The target is the bacterial protein cytolethal distending toxin C.

Target sequence: MKKIITLFFMFITLAFATPTGDLKDFTEMVSIRSLETGIFLSAFRDTSKDPIDQNWNIKEIVLSDELKQKDKLADELPFGYVQFTNPKESDLCLAILEDGTFGAKSCQDDLKDGKLETVFSIMPTTTSAVQIRSLVLESDECIVTFFNPNIPIQKRFGIAPCTLDPIFFAEVNELMIITPPLTAATPLE

Starting binder sequence: SAEEIRQAFKDFLGENVGDPDLNRITFMHKKEFVEALDAGASDEELQAIFDQFKQAVAAYRAAQQ

Here is the predicted structure of the unmutated complex.
Amino acid sequence: MKKIITLFFMFITLAFATPTGDLKDFTEMVSIRSLETGIFLSAFRDTSKDPIDQNWNIKEIVLSDELKQKDKLADELPFGYVQFTNPKESDLCLAILEDGTFGAKSCQDDLKDGKLETVFSIMPTTTSAVQIRSLVLESDECIVTFFNPNIPIQKRFGIAPCTLDPIFFAEVNELMIITPPLTAATPLE
Amino acid sequence: SAEEIRQAFKDFLGENVGDPDLNRITFMHKKEFVEALDAGASDEELQAIFDQFKQAVAAYRAAQQ
């Protein structure tokens, strides 16, 4: 009777274990869009016509103590860190490159080199939109859009100082929304 | 002071986000400023970096006309 009860308890525990991998694949891919323009943020706009490449997986990461010290706002803004990975290549991350342009690089190499070009902190607001703070410089800059009618709308992304004072409203140009992904529909030109 | 220069730099940077080329100029100069600040640069060196940044923005804007 004692052995039967133990076996039954272990069987119930194993039967309720959730499968891994499959659920993550369907729930992790998102589009990141400017609240100001509705245009998606991508590192592959000019190099891929595959809609899947225009989406991201959001990978939560833990920085080493050494790397975390590079976040001068870590104590004030304890929202954790993420990398945005390509859905088809998990070591390919959104990056703010050395020349200040948006591109892609190895997620692992960036952490090893300590440049933190691929490391961001998603900061909640009082809305469903977020600020996406970069650690690449002084840890106080956010992904923004800017208004310039002479530039194609899809190229109006940059970085600028975050609005961090809770008394001031974040400008619409520094607000991003995380939306359902672009699907494998037939691409248009 | 270094903090006053840093704040003025930050304020000026925020006023000058307007296109990809301008954003690249602001990024590169802030990178230089942050590296110098972390290395313990003097107030005079920090101010010189900021002055060069202001000059680069002014030159860019003049070339746009």

All structures here are computer models, and the effects on binding are estimates that no experiment has tested.

## Design 1

In the starting binder, K10 forms a salt bridge with target D140 and touches P161, R24 rests against target D99, and K31 against target L137. Briefly, what does K10L+R24M+K31M do to predicted binding?

It impairs it severely, and the variant cannot be placed on the target with confidence. Removing three positive charges that face an acidic surface is a plausible cause, though no single replacement can be blamed.

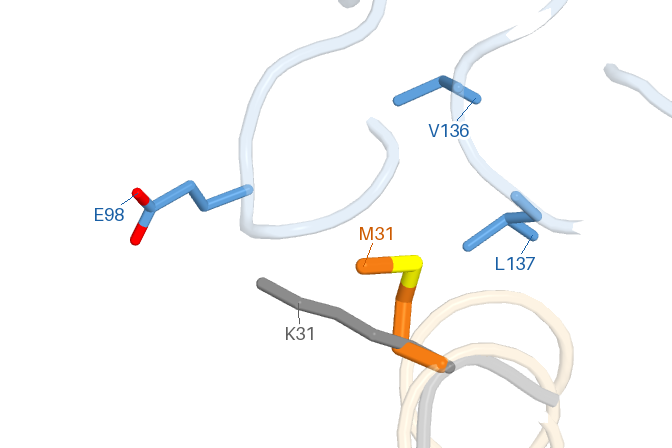
K31M is laid onto the earlier design's pose near target E98, V136 and L137, with the old side chain gray, the new one orange and target residues blue. Dashes in these pictures mark polar contacts in a single prediction; a bond that most other predictions lack is treated as absent in the text.

## Design 2

Binder V17 touches target F146 and A160, P20 touches F146 and I151, M28 meets D99, and V34 meets E138. Is V17A+P20E+M28F+V34T bad news for predicted binding?

Yes, it suffers badly, and the model finds no reliable binding position. A smaller residue at 17 and a charged one at 20 may both be poor partners for the hydrophobic patch around target F146.

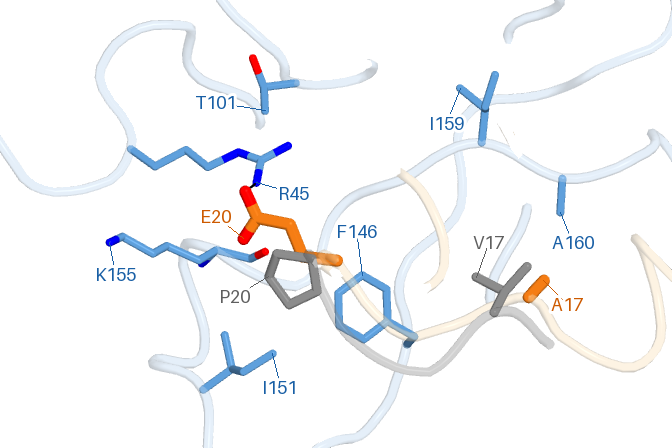
P20E and V17A are shown with target residues including F146, I151 and A160.

## Design 3

Binder F27 nestles among target I96, E98, G100, V136, L137 and I159. Binder N23 grazes G100, G158 and I159, R24 meets D99, and D38 forms a salt bridge with K72. Is N23D+R24Y+F27V+D38P a predicted gain, a loss or neutral?

A large loss, with the binder's placement uncertain. Valine probably cannot fill the space of the phenylalanine ring, but proline may also disrupt the second helix, and the other replacements make the binder more negative near target D99.

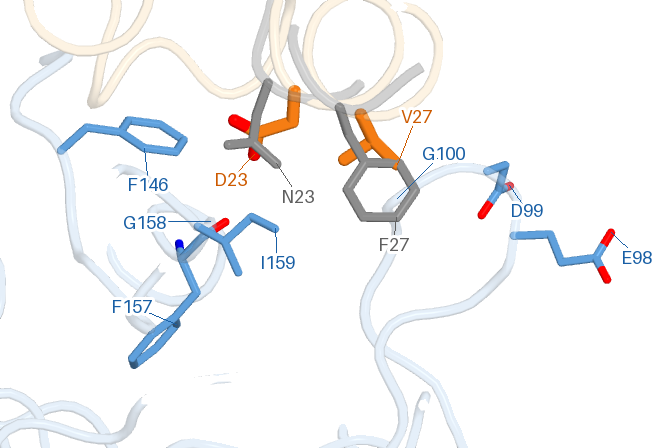
F27V and N23D are laid onto the earlier design's pose near target E98, D99, G100 and I159.

## Design 4

Binder V17 and P20 flank target F146, while N23 brushes G100, G158 and I159. Does V17M+P20I+N23I reduce predicted binding?

Yes, it does, and no dependable arrangement emerges. All the new side chains are hydrophobic, which suggests that greasiness alone is not enough here. Shape, or proline's restraint on the start of the second helix, may matter too.

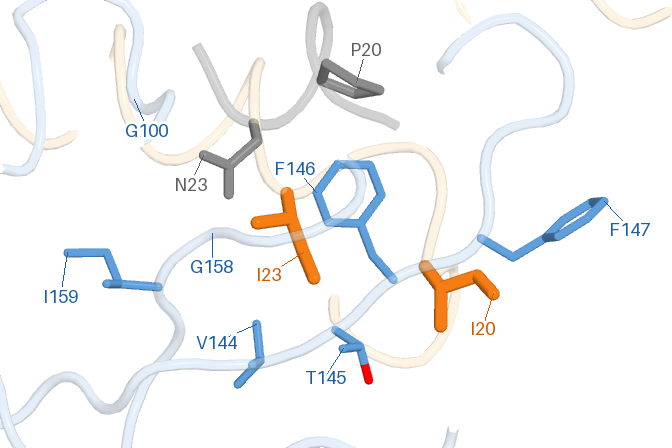
N23I and P20I are shown with target residues including G100, V144, F146 and I159.

## Design 5

The backbone of binder G18 hydrogen-bonds to target N148. Binder V17 touches F146 and A160, N23 lies near G100, and D38 pairs with K72. How does V17L+G18F+N23H+D38W affect predicted binding?

It impairs it greatly, leaving the binding position unresolved. Every replacement adds bulk, and tryptophan cannot form the salt bridge. Glycine also permits backbone shapes that phenylalanine resists, so the loop may be distorted.

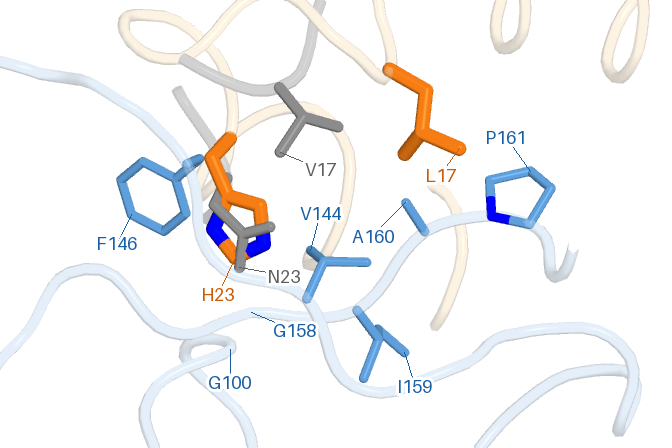
N23H and V17L are shown with target residues including G100, F146, I159 and A160.

## Design 6

Binder L13 leans on target P161, F27 occupies the pocket lined by I96, L137 and I159, and D38 pairs with K72. Does L13F+F27Q+D38N spell trouble for modeled binding?

Yes, serious trouble, and the modeled placement is unreliable. Polar glutamine is probably ill suited to a largely hydrophobic pocket, although the lost charge at 38 and the larger residue at 13 could contribute.

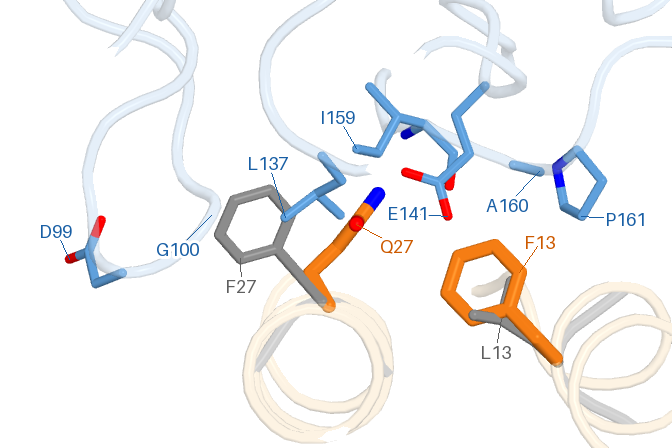
F27Q and L13F are laid onto the earlier design's pose near target G100, L137, I159 and P161.

## Design 7

R24, on the binder's second helix, rests against target D99. Would you label R24K a predicted gain, a loss or neutral?

A gain, so this becomes the best design so far and K24 is carried forward. Lysine keeps the contact with D99 and also reaches target T101. Its slimmer tip may fit this setting better while keeping a positive charge beside the aspartate.

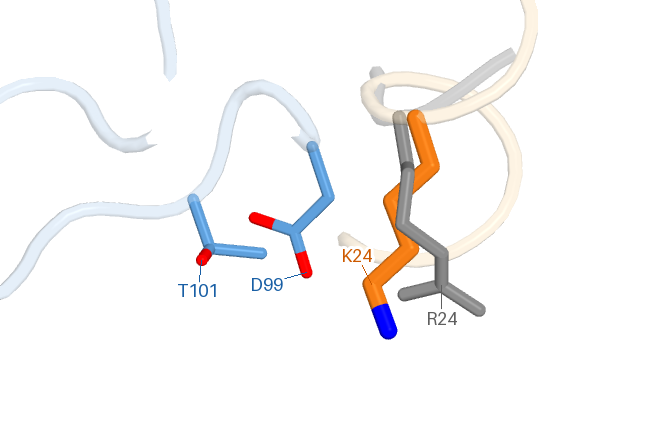
R24K is shown with target D99 and T101.

## Design 8

In the best design so far, K31 lies against target L137. Does K31R weaken predicted binding?

Yes, it weakens it, and K31 stays. The arginine still touches L137 and adds a salt bridge with target E117, so the contacts do not explain the decline. An extra salt bridge does not guarantee a better design.

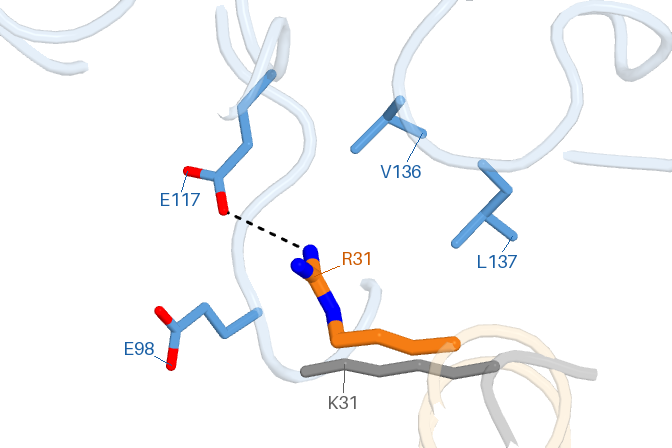
K31R is shown with target E98, E117, V136 and L137.

## Design 9

Binder N23 now hydrogen-bonds to the backbone of target G100. Binder K24 touches D99 and T101, F27 fills its pocket, and K31 touches L137. What is the expected effect of N23P+K24T+F27I+K31M on binding?

It is strongly impaired, and no trustworthy binding position is found. Proline cannot donate the hydrogen bond, two positive charges disappear, and isoleucine lacks the broad ring of phenylalanine. Any of these could be responsible.

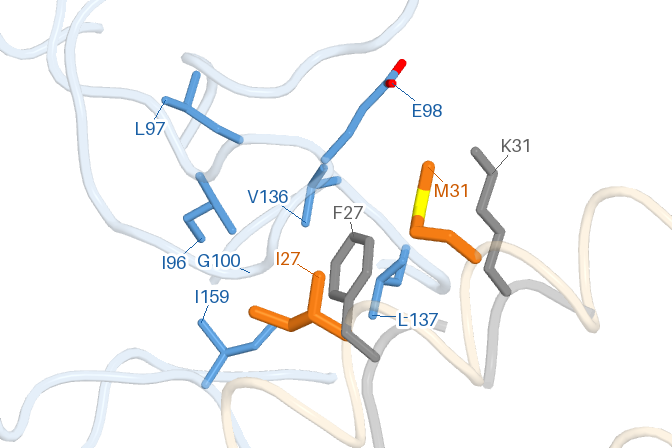
F27I and K31M are shown with target residues including I96, V136, L137 and I159.

## Design 10

Binder G14 skims target P161, D19 and P20 touch I151, and V34 touches L137 and E138. Is G14A+D19E+P20I+V34A bad news for computed binding?

Yes, it falls sharply, and where the binder sits is uncertain. Replacing the proline may loosen the junction between loop and helix, while alanine at 34 offers less surface to target L137.

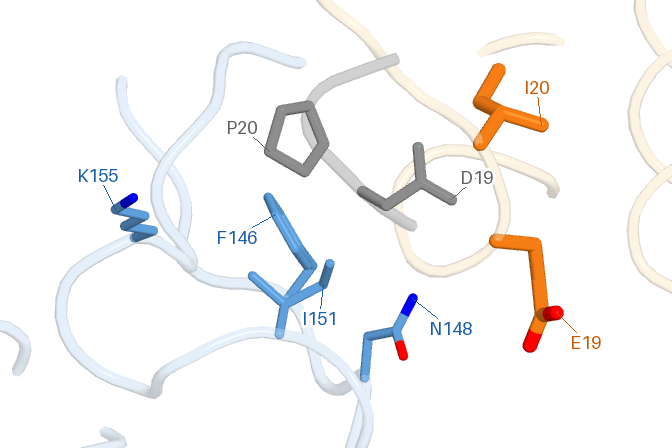
P20I and D19E are laid onto the earlier design's pose near target F146, N148, I151 and K155.

## Design 11

D19, in the binder's loop, touches target I151. Is D19E alone a gain, a loss or neutral for predicted binding?

A loss. The glutamate touches target F146 and I151 and hydrogen-bonds to N148, and binder V17 picks up target V144. However, binder G18 loses its backbone hydrogen bond to N148, P20 leaves I151, and R6 loses a salt bridge with D140. The longer side chain seems to win its contacts at its neighbors' expense.

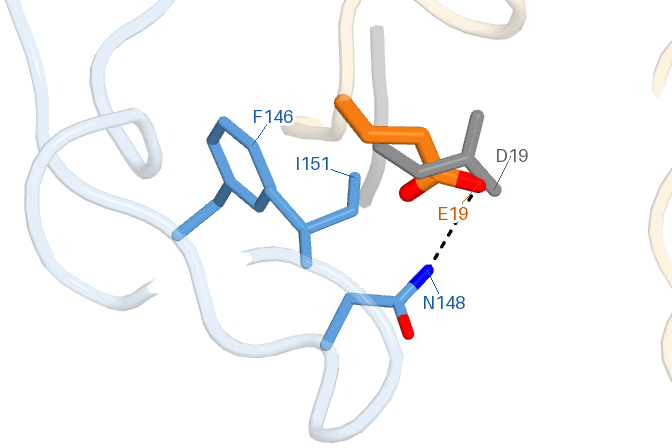
D19E is shown with target F146, N148 and I151.

## Design 12

Binder L13 touches target P161, while D19 and P20 touch I151. Does L13Y+D19L+P20K lower predicted binding?

Yes, by a wide margin. Binder Y13 still meets P161 and K20 still meets I151, while L19 shifts to N148. Elsewhere, V17 loses target F146, G18 loses its hydrogen bond to N148, and K24 loses T101. As with D19E, the loop appears to be pulled out of its fit.

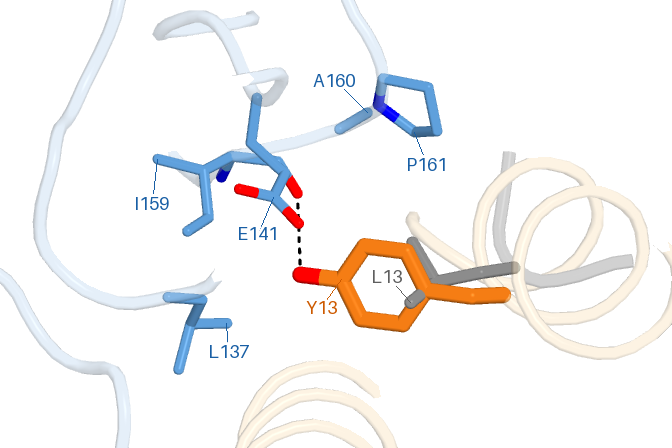
L13Y is shown with target residues including I159, A160 and P161.

## Design 13

S1, at the binder's N-terminus, has no lasting contact with the target. What does S1M do to predicted binding?

It impairs it heavily, and S1 stays. Methionine makes no lasting contact either, and binder K30 loses its close packing against target E138. That small change does not explain so large a drop.

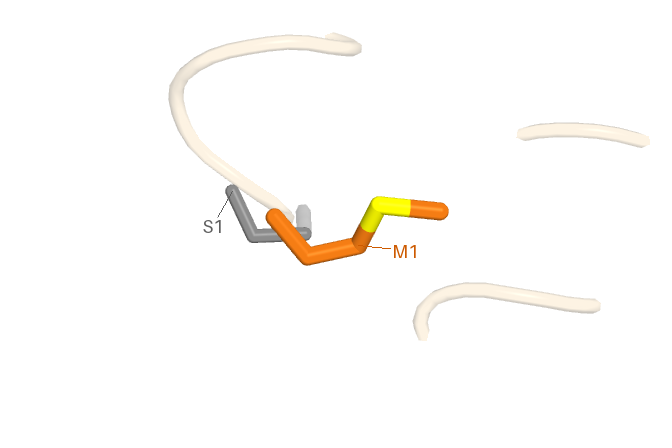
S1M is shown with no target residue close enough to be drawn.

## Design 14

Binder K24 touches target D99 and T101, and T26 has no regular target partner. Binder K30 lies against L137, E138 and E141 and forms salt bridges with E138, D140 and E141. Is K24R+T26A+K30Y bad news for predicted binding?

No, it is good news: predicted binding rises, and all three replacements enter the best design so far. Y30 lies against target L137 and E138 and hydrogen-bonds to E138 and E141. The restored R24 touches only D99, and A26 stays clear of the target. Binder V17 gains target G158, while the R6 salt bridge to D140, the L13 contact with P161 and the D19 contact with I151 are lost.

Tyrosine may suit this mixed surface, with a ring for the leucine and a hydroxyl for the glutamates. Alanine may also steady the helix, so the credit cannot be assigned to one replacement.

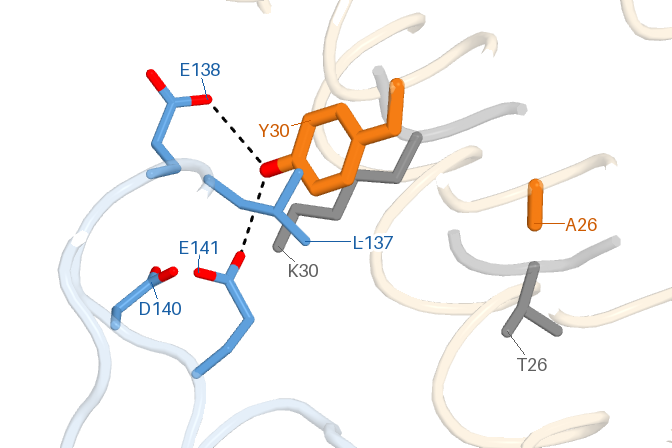
K30Y and T26A are shown with target L137, E138, D140 and E141.

## Design 15

Binder N23 now only grazes target G100 and I159, and K31 touches L137 and forms a salt bridge with E117. Neither S1 nor A62 has a lasting target contact. How would you label S1M+N23S+K31R+A62E for predicted binding: gain, loss or neutral?

Gain, and all four replacements are carried forward. R31 keeps the contact with L137 and the salt bridge, and also lies closely against E117. Binder L13 now reaches target A160, while M1, S23 and E62 have no steady partners.

S1M and K31R each lowered predicted binding alone in an earlier design. Their effects may depend on the surrounding sequence, or N23S and A62E may outweigh them. The contacts do not settle which.

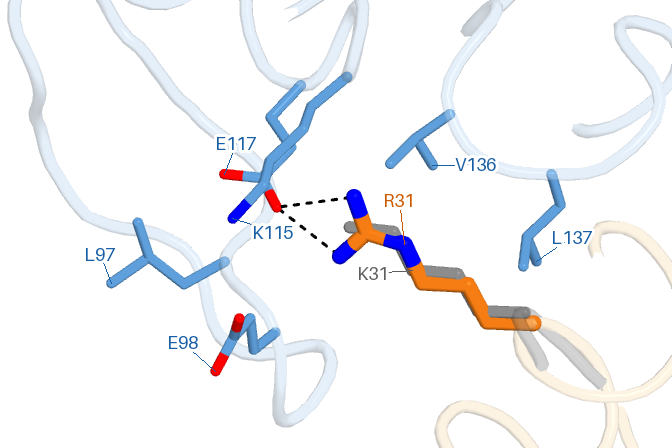
K31R is shown with target residues including K115, E117, V136 and L137.

## Design 16

K54, on the binder's third helix, makes no sustained contact with the target. Does K54E reduce expected binding?

No, it holds about level, and the best design so far keeps K54. Glutamate also stays clear of the target, which probably explains why reversing the charge matters so little.

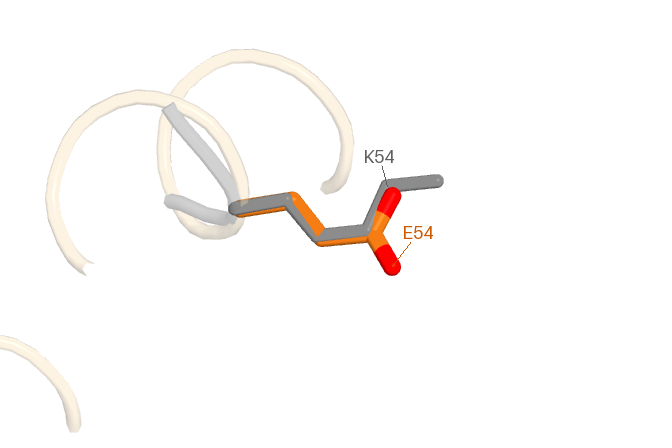
K54E is shown with no target residue close enough to be drawn.

## What the predictions favor

The best design overall is design 15, which differs from the start by S1M+N23S+T26A+K30Y+K31R+A62E. Its interface is modeled with confidence, and its predicted binding is far better than that of the starting binder.

Final binder sequence: MAEEIRQAFKDFLGENVGDPDLSRIAFMHYREFVEALDAGASDEELQAIFDQFKQAVAAYREAQQ

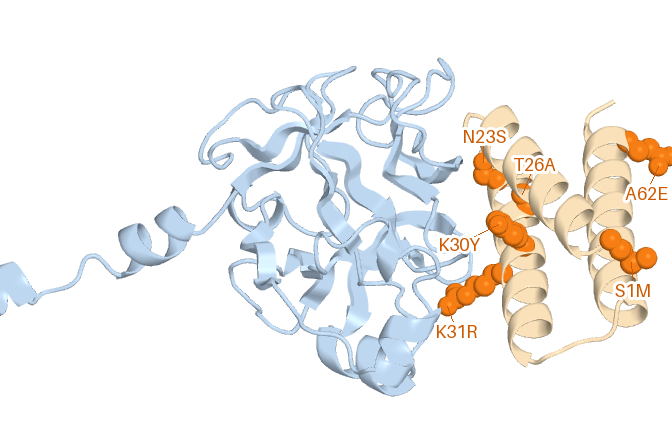
The whole final complex is shown with the target pale blue, the binder pale orange and the side chains that differ from the start as orange spheres.

The binder's second helix carries most of the modeled interface. The predictions favor phenylalanine at 27, in the pocket lined by target I96, V136, L137 and I159. Designs with valine, glutamine or isoleucine there all fare much worse, though each has other replacements too. Nearby, binder M28 meets D99, and V34 meets L137 and E138.

Around this core, the favored designs answer the target's charges. They have lysine or arginine at binder position 24 beside D99 and at 31 near E117, with the better choice apparently depending on the rest of the sequence. Binder R6 and K10 pair with the acidic cluster of E138, D140 and E141, and D38 pairs with target K72. At position 30, tyrosine can stand in for lysine, combining packing with hydrogen bonds.

At the other end, the predictions favor keeping L13 near target A160 and leaving the loop and helix start intact: V17 against F146, the G18 backbone bonded to N148, the short aspartate at 19, and P20 against I151. They argue against adding bulk to this loop, giving up the ring at 27, stripping positive charges from the binding face, or judging a replacement only by the new contacts it makes.